# Editing a nanobody against an archaeal PRC-barrel protein

Target, an archaeal PRC-barrel domain-containing protein: MVKLILARQLAGRKLITNDGEEIGRLVDILINEKNGKLETLVVEPNPDNLTMRKMKKEEGLVYIPYTAILAASDYVIVDKKSFM

Starting nanobody (VHH): QVQLVESGGGVVQPGRSLRLSCAASGSLSNIAKVGWYRQAPGKQRELVASILSYSGRTNYADSVKGRFTISRDNSKNTMYLQMNSLKPEDTAVYYCYALAVTVDSSGVVNIEYYWGQGTQVTVSS

This is the structural model for those sequences.
Amino acid sequence: MVKLILARQLAGRKLITNDGEEIGRLVDILINEKNGKLETLVVEPNPDNLTMRKMKKEEGLVYIPYTAILAASDYVIVDKKSFM
Amino acid sequence: QVQLVESGGGVVQPGRSLRLSCAASGSLSNIAKVGWYRQAPGKQRELVASILSYSGRTNYADSVKGRFTISRDNSKNTMYLQMNSLKPEDTAVYYCYALAVTVDSSGVVNIEYYWGQGTQVTVSS
């Protein structure tokens, strides 16, 4: 319950790397249903971002590990090395 | 083992409606997205509609926007595609799918598609 509320609260926020690149927008967060932990970020990629152009896409979306998150406020700050 | 089973296909006249259902046998875990693809004769499969598992954000092909609605009933482990104002160009085999996403201990993201066997929709006079 709390994790679903958090996912809904964070959906739509921009993702920015630790070096300032705007890589896209968070559109969902997946949980591991066995342990209830947040596992995966679902990202609508910024098509102009070079890093995201290199990422594998599934139906236009990019999937990165939740552990890439460094901070979450008005923006979601991610560690670029954790998903490249 | 999970199987997806479509139902509700058939032959209808233009302008009519159909409702497709997709039921999962067994427990689907780590599902990021569920939805529908279709494949007309001589064409590649194309995405029709999808819905994200937690946010519920939907996506539709331009050719079906305003006519088709995807929905989900988690209590029944079933999803639906309401298809209104059907046209001959909607004729295709419709496949439901589920996209599973996991992250291993090394941080590697793994993606797997589960597909139904398809249900025929034919729109003709």
């Amino acid at each position: 319950m709390v994790k679903l509320i958090l996912a809904r609260q964070l959906a739509g926020r921009k993702l920015i790397t630790n070096d300032g690149e705007e890589i896209g927008r968070l559109v969902d967060i997946l949980i591991n249903e066995k342990n209830g932990k947040l596992e995966t970020l679902v990202v609508e990629p910024n098509p102009d971002n070079l890093t995201m152009r290199k990422m594998k896409k599934e139906e236009g979306l990019v999937y990165i590990p939740y552990t890439a998150i460094l901070a979450a406020s008005d923006y979601v700050i991610v560690d670029k090395k954790s998903f490249m | 083992q999970v199987q997806l089973v479509e139902s509700g296909g058939g032959v209808v006249q233009p302008g009519r409606s159909l409702r497709l259902s997709c039921a999962a046998s067994g427990s689907l875990s780590n599902i990021a997205k569920v939805g529908w693809y279709r494949q007309a004769p001589g064409k590649q499969r194309e995405l029709v509609a999808s819905i994200l598992s937690y946010s519920g954000r939907t996506n539709y092909a331009d050719s079906v926007k305003g006519r088709f609605t995807i929905s989900r009933d988690n209590s029944k482990n079933t999803m639906y595609l309401q298809m209104n104002s059907l046209k001959p160009e909607d004729t295709a085999v419709y496949y439901c799918y589920a996209l599973a996403v996991t992250v291993d201990s090394s941080g590697v993201v793994n993606i797997e598609y589960y597909w139904g066997q398809g249900t025929q929709v034919t729109v003709s006079s």

The site centres on the target's strand residues Val27 to Ile31, with Leu4 on a helix, Tyr63 on another strand, and Glu58 and Glu59 in a loop. The nanobody's CDR2 lies against the Val27 stretch, while CDR3 covers target Tyr63 and reaches both glutamates. Numbering is sequential along each chain, without an antibody scheme.

All structures and outcomes here are computed, not measured. Each step edits the nanobody and is compared with the parent, the best design so far.

## Step 1: N30H and R57Y

With N30H and R57Y, the modelled interaction gets stronger. In CDR1, Asn30 only grazes the target, whereas His30 rests on target Asn32 and hydrogen-bonds to Glu39. In CDR2, Tyr57 gives up arginine's salt bridge to target Glu44 but keeps Val27 and adds Ala11, nonpolar surfaces that should suit a ring. Either edit could be responsible, and both enter the parent.

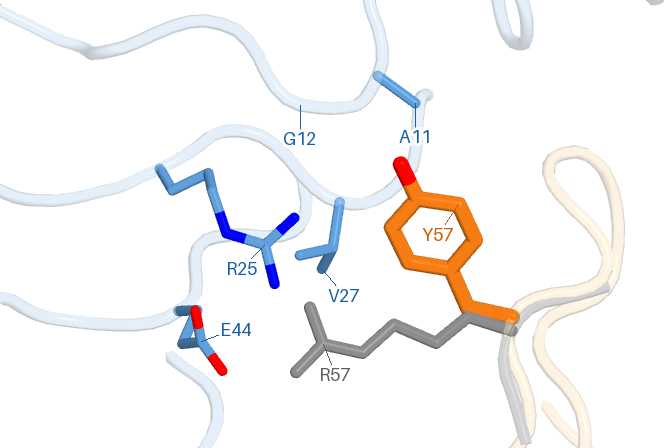
R57Y near target Ala11, Val27 and Glu44, with the old side chain gray, the new one orange and target residues blue. Each close-up shows one of several predicted models, with close polar atoms joined by dashes; some don't hold up in repeat predictions, and the text doesn't count them.

## Step 2: S55R and Y113R

S55R with Y113R makes the modelled interaction much weaker, with no reliable pose. In the parent, CDR2's Ser55 sits against target Asp28 and hydrogen-bonds to the Val27 backbone, while CDR3's Tyr113 bonds to target Glu58. Arginine may be too long for either role, despite the nearby acids. Both edits are dropped.

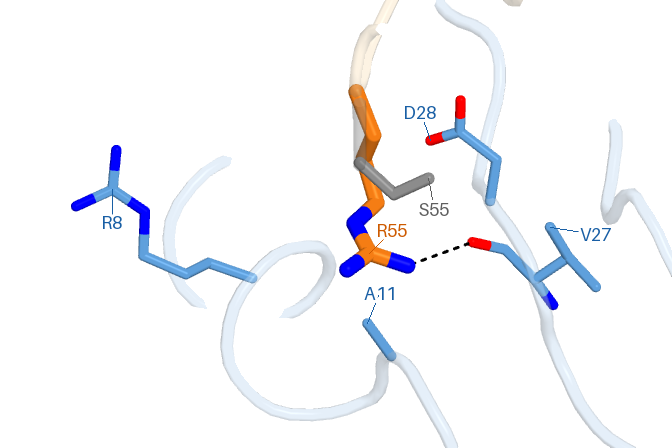
S55R beside target Arg8, Val27 and Asp28.

## Step 3: A32I and V109M

The modelled interaction weakens sharply under A32I and V109M, and the complex cannot be placed confidently. The parent's Ala32 touches target Leu30, and its Val109 lies on target Tyr63, Ile64 and Pro65. Larger side chains might crowd these contacts, though that is a guess without a pose. The parent stays.

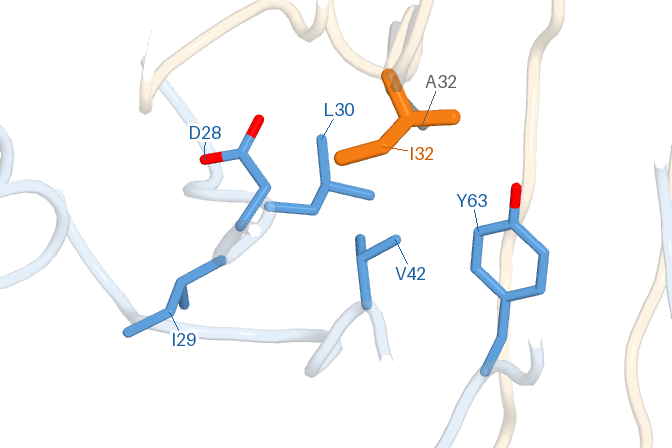
A32I near target Leu30 and Tyr63.

## Step 4: A100S and I111M

A100S and I111M, both in CDR3, strengthen the modelled interaction. Position 100 has no steady contact either way, and Met111 covers target Glu58 and Tyr63 as isoleucine did, so these contacts do not explain the gain. Elsewhere, binder Lys33 adds a salt bridge to target Glu58, and binder Leu47 gains packing on Glu59 while Tyr97 loses it. Both edits carry forward.

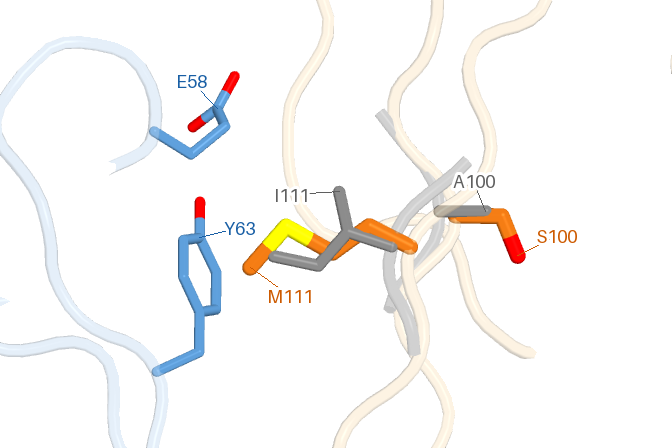
I111M and A100S, shown with target Glu58 and Tyr63.

## Step 5: S29T and Y54F

After S29T and Y54F, the modelled interaction is about unchanged. Thr29 in CDR1 loses serine's contacts with target Glu33 and Lys34. Phe54 in CDR2 still packs against target Leu4, Leu30, Ile31 and Glu33, but lacks the hydrogen bonds to Glu33 and the Ile31 backbone. This suggests the ring matters more than its hydroxyl. The parent is retained.

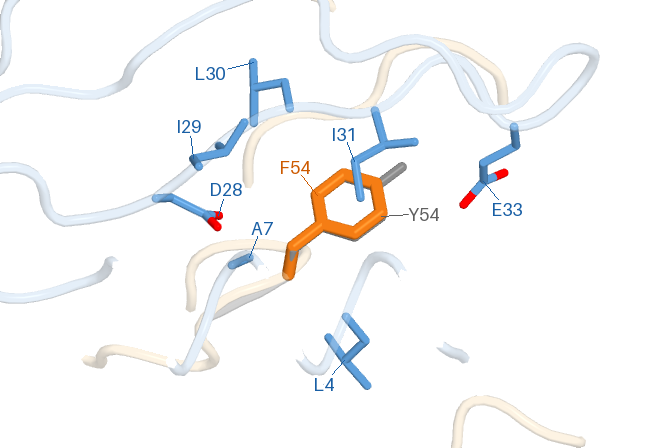
Y54F among target Leu4, Leu30, Ile31 and Glu33.

## Step 6: Y97T and L99F

Y97T plus L99F leaves the modelled interaction far weaker. At the base of CDR3, the short Thr97 loses tyrosine's hydrogen bond to target Glu59. Phe99 meets the same target residues as leucine, Glu58 and Tyr63, while binder Met111 slips off Glu58. The lost bond or the added bulk could be the cause, and neither edit is kept.

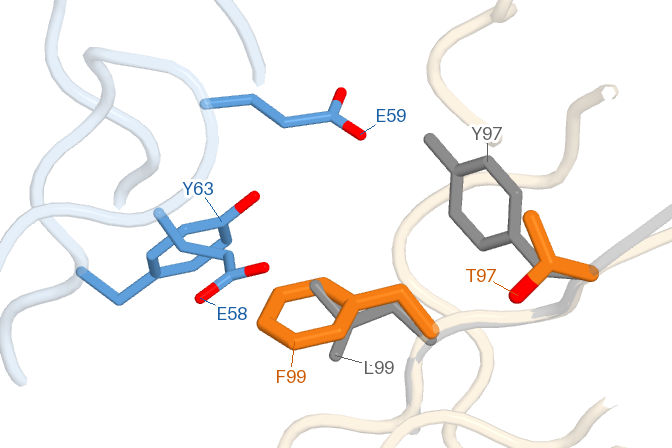
L99F and Y97T near target Glu58, Glu59 and Tyr63.

## Step 7: L28N and Y57W

For L28N and Y57W, the modelled interaction comes out stronger. Leu28 in CDR1 only brushes target Glu33, and Asn28 makes no steady contact. Trp57 keeps target Val27 and extends to Arg25, whose long side chain can lie against a broad ring. That is a plausible source of the gain, although it is not isolated. This design becomes the parent.

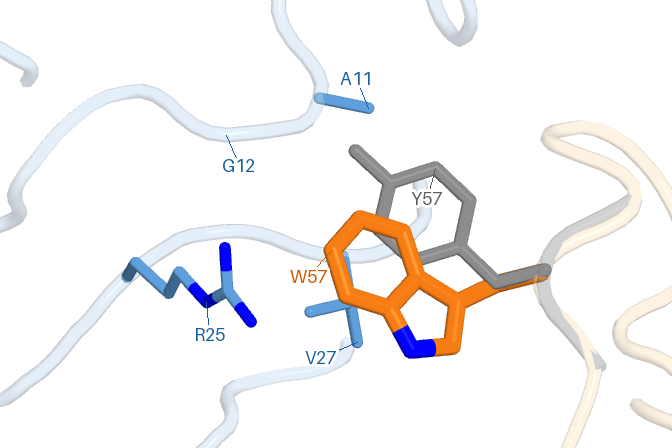
Y57W beside target Arg25 and Val27.

## Step 8: S29K and Y54H

S29K and Y54H greatly weaken the modelled interaction. Lys29 loses the hydrogen bonds to target Asn32 and Glu33, touching only the like-charged Lys34. His54 keeps target Leu30 and Ile31 and bonds to the Ile29 backbone, but no longer packs on Leu4, Asp28 or Glu33. A smaller, polar ring probably fills this spot poorly. Both are discarded.

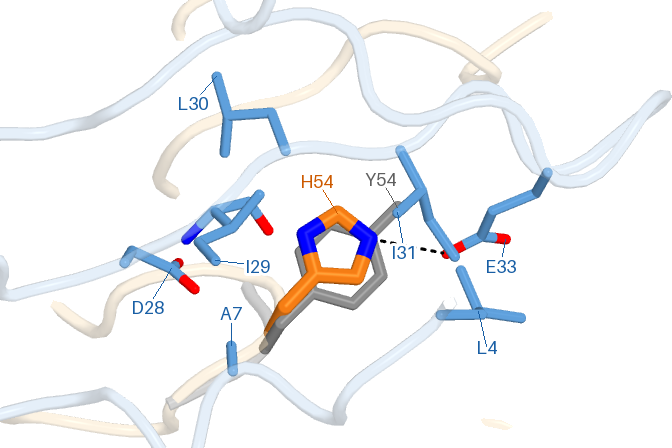
Y54H with target Leu4, Ile29, Leu30 and Ile31.

## Step 9: S29D and G107T

With S29D and G107T, the modelled interaction gets weaker. Asp29 keeps only target Lys34, and its charge may sit badly near Glu33. Position 107 in CDR3 just skims target Pro65 before and after. Since Thr29 also shed contacts in step 5 without a net cost, lost bonds alone are an incomplete explanation. The parent stands.

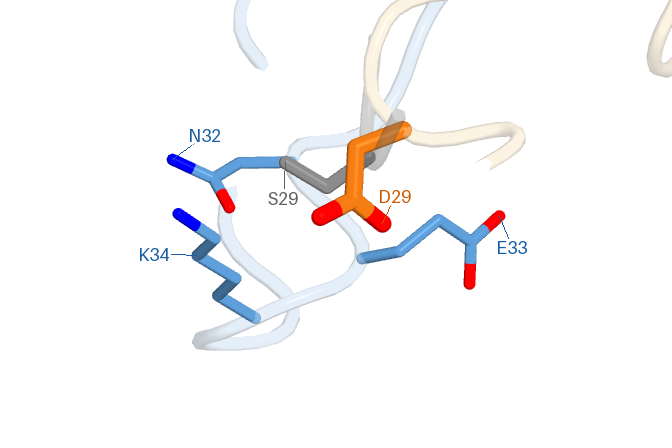
S29D next to target Asn32, Glu33 and Lys34.

## Step 10: Y54V and W57D

Y54V and W57D bring a large drop in the modelled interaction. Val54 still reaches target Leu4 and gains a backbone bond to Arg8, but leaves Leu30, Ile31 and Glu33. Asp57 loses target Arg25 and hardly meets Val27. Removing both CDR2 rings likely costs too much packing, and the pair is rejected.

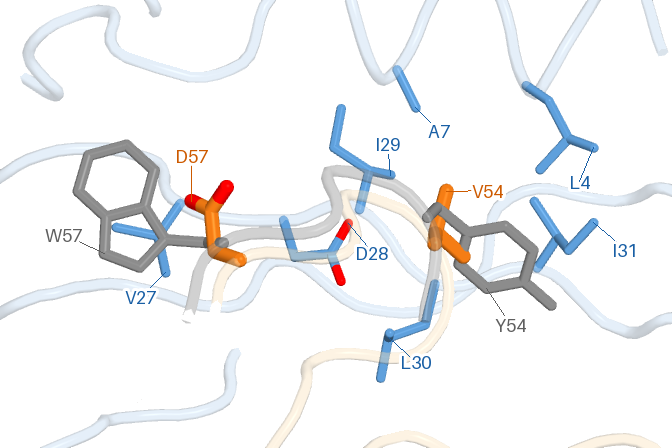
Y54V and W57D near target Leu4, Val27, Leu30 and Ile31.

## Step 11: H30S and W57R

The modelled interaction is weaker with H30S and W57R. Ser30 keeps the bond to target Glu39 but loses Asn32. Arg57 restores the salt bridge to target Glu44 while giving up Arg25, and binder Tyr54 loses some packing. As in step 1, rings at these positions seem preferable to that charge pair. The parent is unchanged.

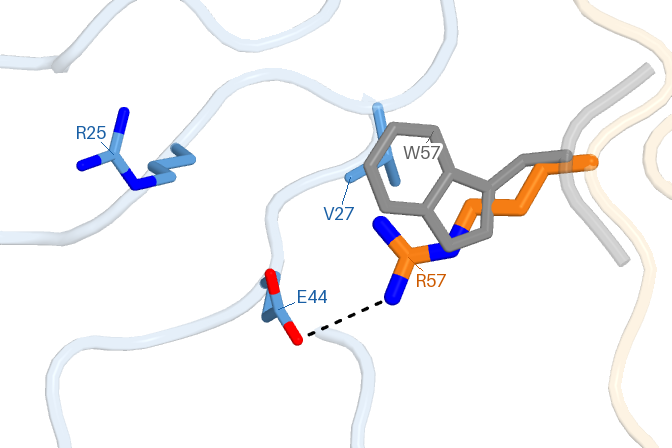
W57R with target Arg25, Val27 and Glu44.

## Step 12: S55R and V103S

Pairing S55R with V103S makes the modelled interaction much weaker. Arg55 reaches target Ala11 but loses serine's bond to the Val27 backbone, and neighbouring binder residues Ser53 and Trp57 lose contacts too. In CDR3, Ser103 stays on target Pro65 and adds bonds to Thr40 and the Glu39 backbone. With step 2, this casts suspicion on Arg55. Neither edit is adopted.

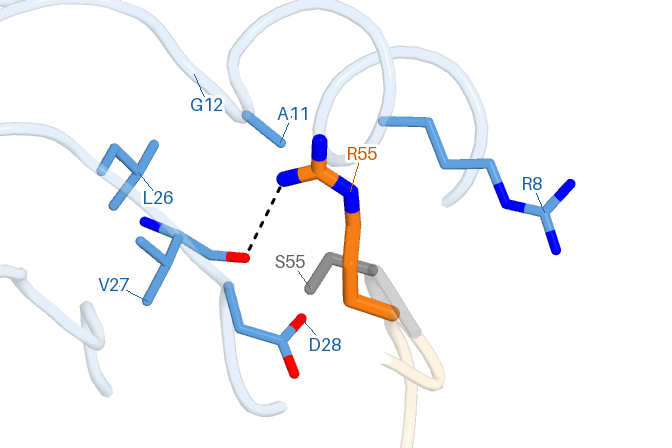
S55R near target Ala11, Val27 and Asp28.

## Step 13: S29F and H30G

S29F and H30G weaken the modelled interaction. Phe29 touches only target Lys34, and Gly30, having no side chain, loses target Asn32 and Glu39. CDR1 thus gives up much of its polar hold, which new contacts from binder Ala32 and Leu99 to target Tyr63 apparently cannot replace. The parent remains.

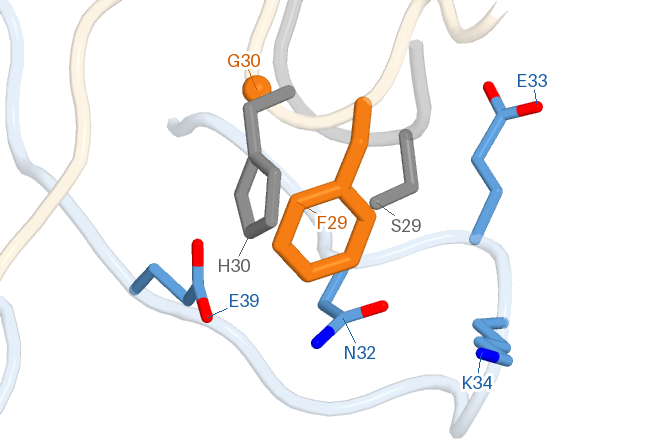
S29F and H30G by target Asn32, Glu33, Lys34 and Glu39.

## Step 14: Y54K and V101P

Under Y54K and V101P, the modelled interaction becomes far weaker and no dependable pose emerges. Lysine would bring charge to the ring's place among target Leu4, Leu30 and Ile31. Proline could distort CDR3 where Val101 rests on target Leu30 and Tyr63. Both explanations are tentative, and both edits are dropped.

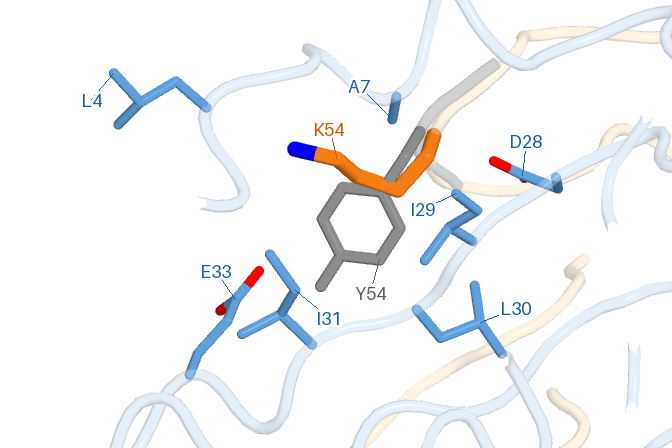
Y54K among target Leu4, Leu30 and Ile31.

## Step 15: Y54W and Y113I

Y54W with Y113I weakens the modelled interaction considerably. Trp54 retains most of tyrosine's packing but loses its bonds to target Ile31 and Glu33. Binder Ser29 and His30 also lose contacts, so the larger ring may displace CDR1. Ile113 cannot make tyrosine's bond to target Glu58 and scarcely reaches it. The parent is kept.

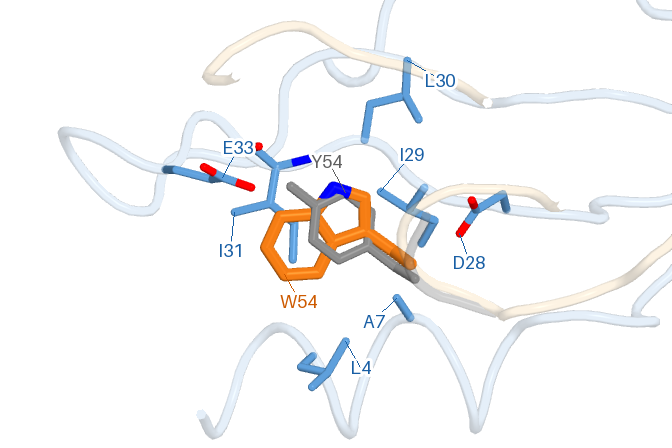
Y54W beside target Leu4, Leu30, Ile31 and Glu33.

## Step 16: L52P and S55H

A much weaker modelled interaction follows L52P and S55H, with no trustworthy pose. The parent's Leu52 and Ser55 both lie against target Val27 and Asp28. Proline may bend CDR2 away from that strand, and histidine may be too bulky beside it. Neither is carried forward.

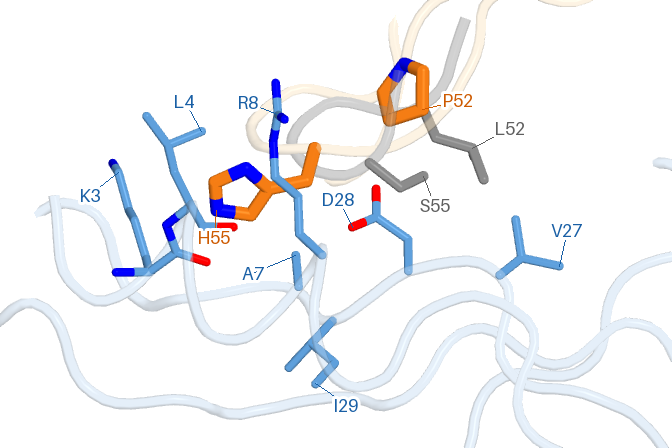
S55H and L52P near target Val27 and Asp28.

## Step 17: K33I and S55F

With K33I and S55F, the modelled interaction gets far weaker. Ile33 in CDR1 still touches target Glu59 but cannot form lysine's salt bridges to it and Glu58. Phe55 spreads across target Ala7, Arg8, Ala11 and Leu26 to Ile29, yet loses the Val27 backbone bond. The wider packing apparently does not repay the lost polar contacts, so the parent stays.

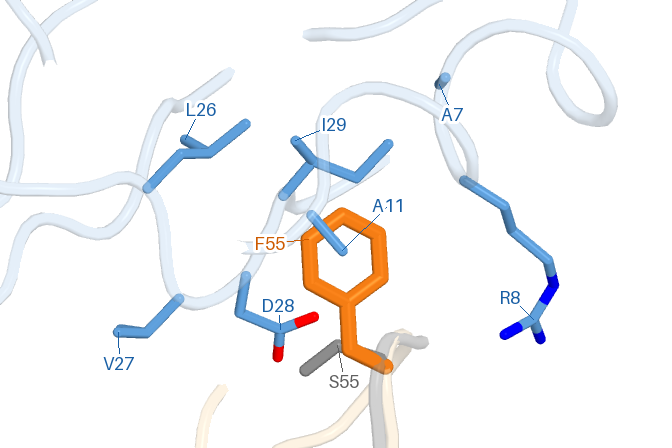
S55F among target Ala7, Arg8, Ala11, Val27 and Asp28.

## The final design

The best design comes from step 7 and carries L28N, N30H, R57W, A100S and I111M. Its modelled interaction is far stronger than the starting nanobody's, and its interface is predicted with confidence.

Final sequence: QVQLVESGGGVVQPGRSLRLSCAASGSNSHIAKVGWYRQAPGKQRELVASILSYSGWTNYADSVKGRFTISRDNSKNTMYLQMNSLKPEDTAVYYCYALSVTVDSSGVVNMEYYWGQGTQVTVSS

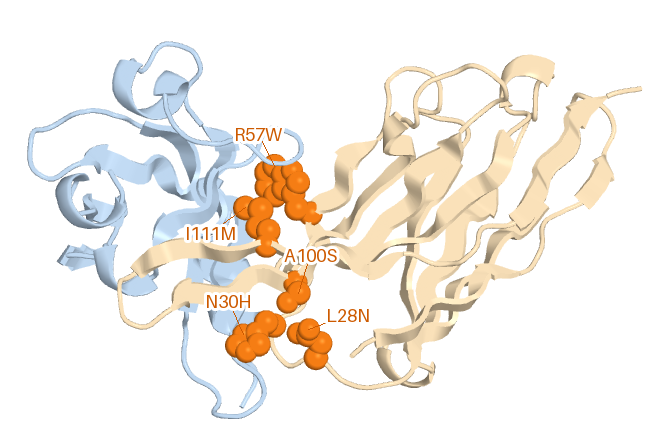
The final complex, with the target pale blue, the nanobody pale orange and side chains that differ from the start as orange spheres.

## What this target wants

Every edit came in a pair, so preferences at single positions are inferences.

In CDR2, the predictions favor tyrosine, or possibly phenylalanine, at 54 against target Leu4, Leu30 and Ile31. They favor a small serine at 55, bonded to the target's Val27 backbone, and a broad aromatic at 57 over target Arg25 and Val27.

In CDR1, they favor a small, neutral hydroxyl residue at 29 and histidine at 30, facing target Asn32, Glu33 and Glu39. Around target Glu58 and Glu59, they favor the binder's Lys33 for charge and Tyr97 and Tyr113 for hydrogen bonds. Binder Ala32, Val101, Val109 and Met111 supply nonpolar cover for target Leu30 and Tyr63.

The predictions argue against bulk at binder position 55, charge at 29, 54 or 57, any move away from a benzene-type ring at 54, and, less certainly, proline at 52 or 101.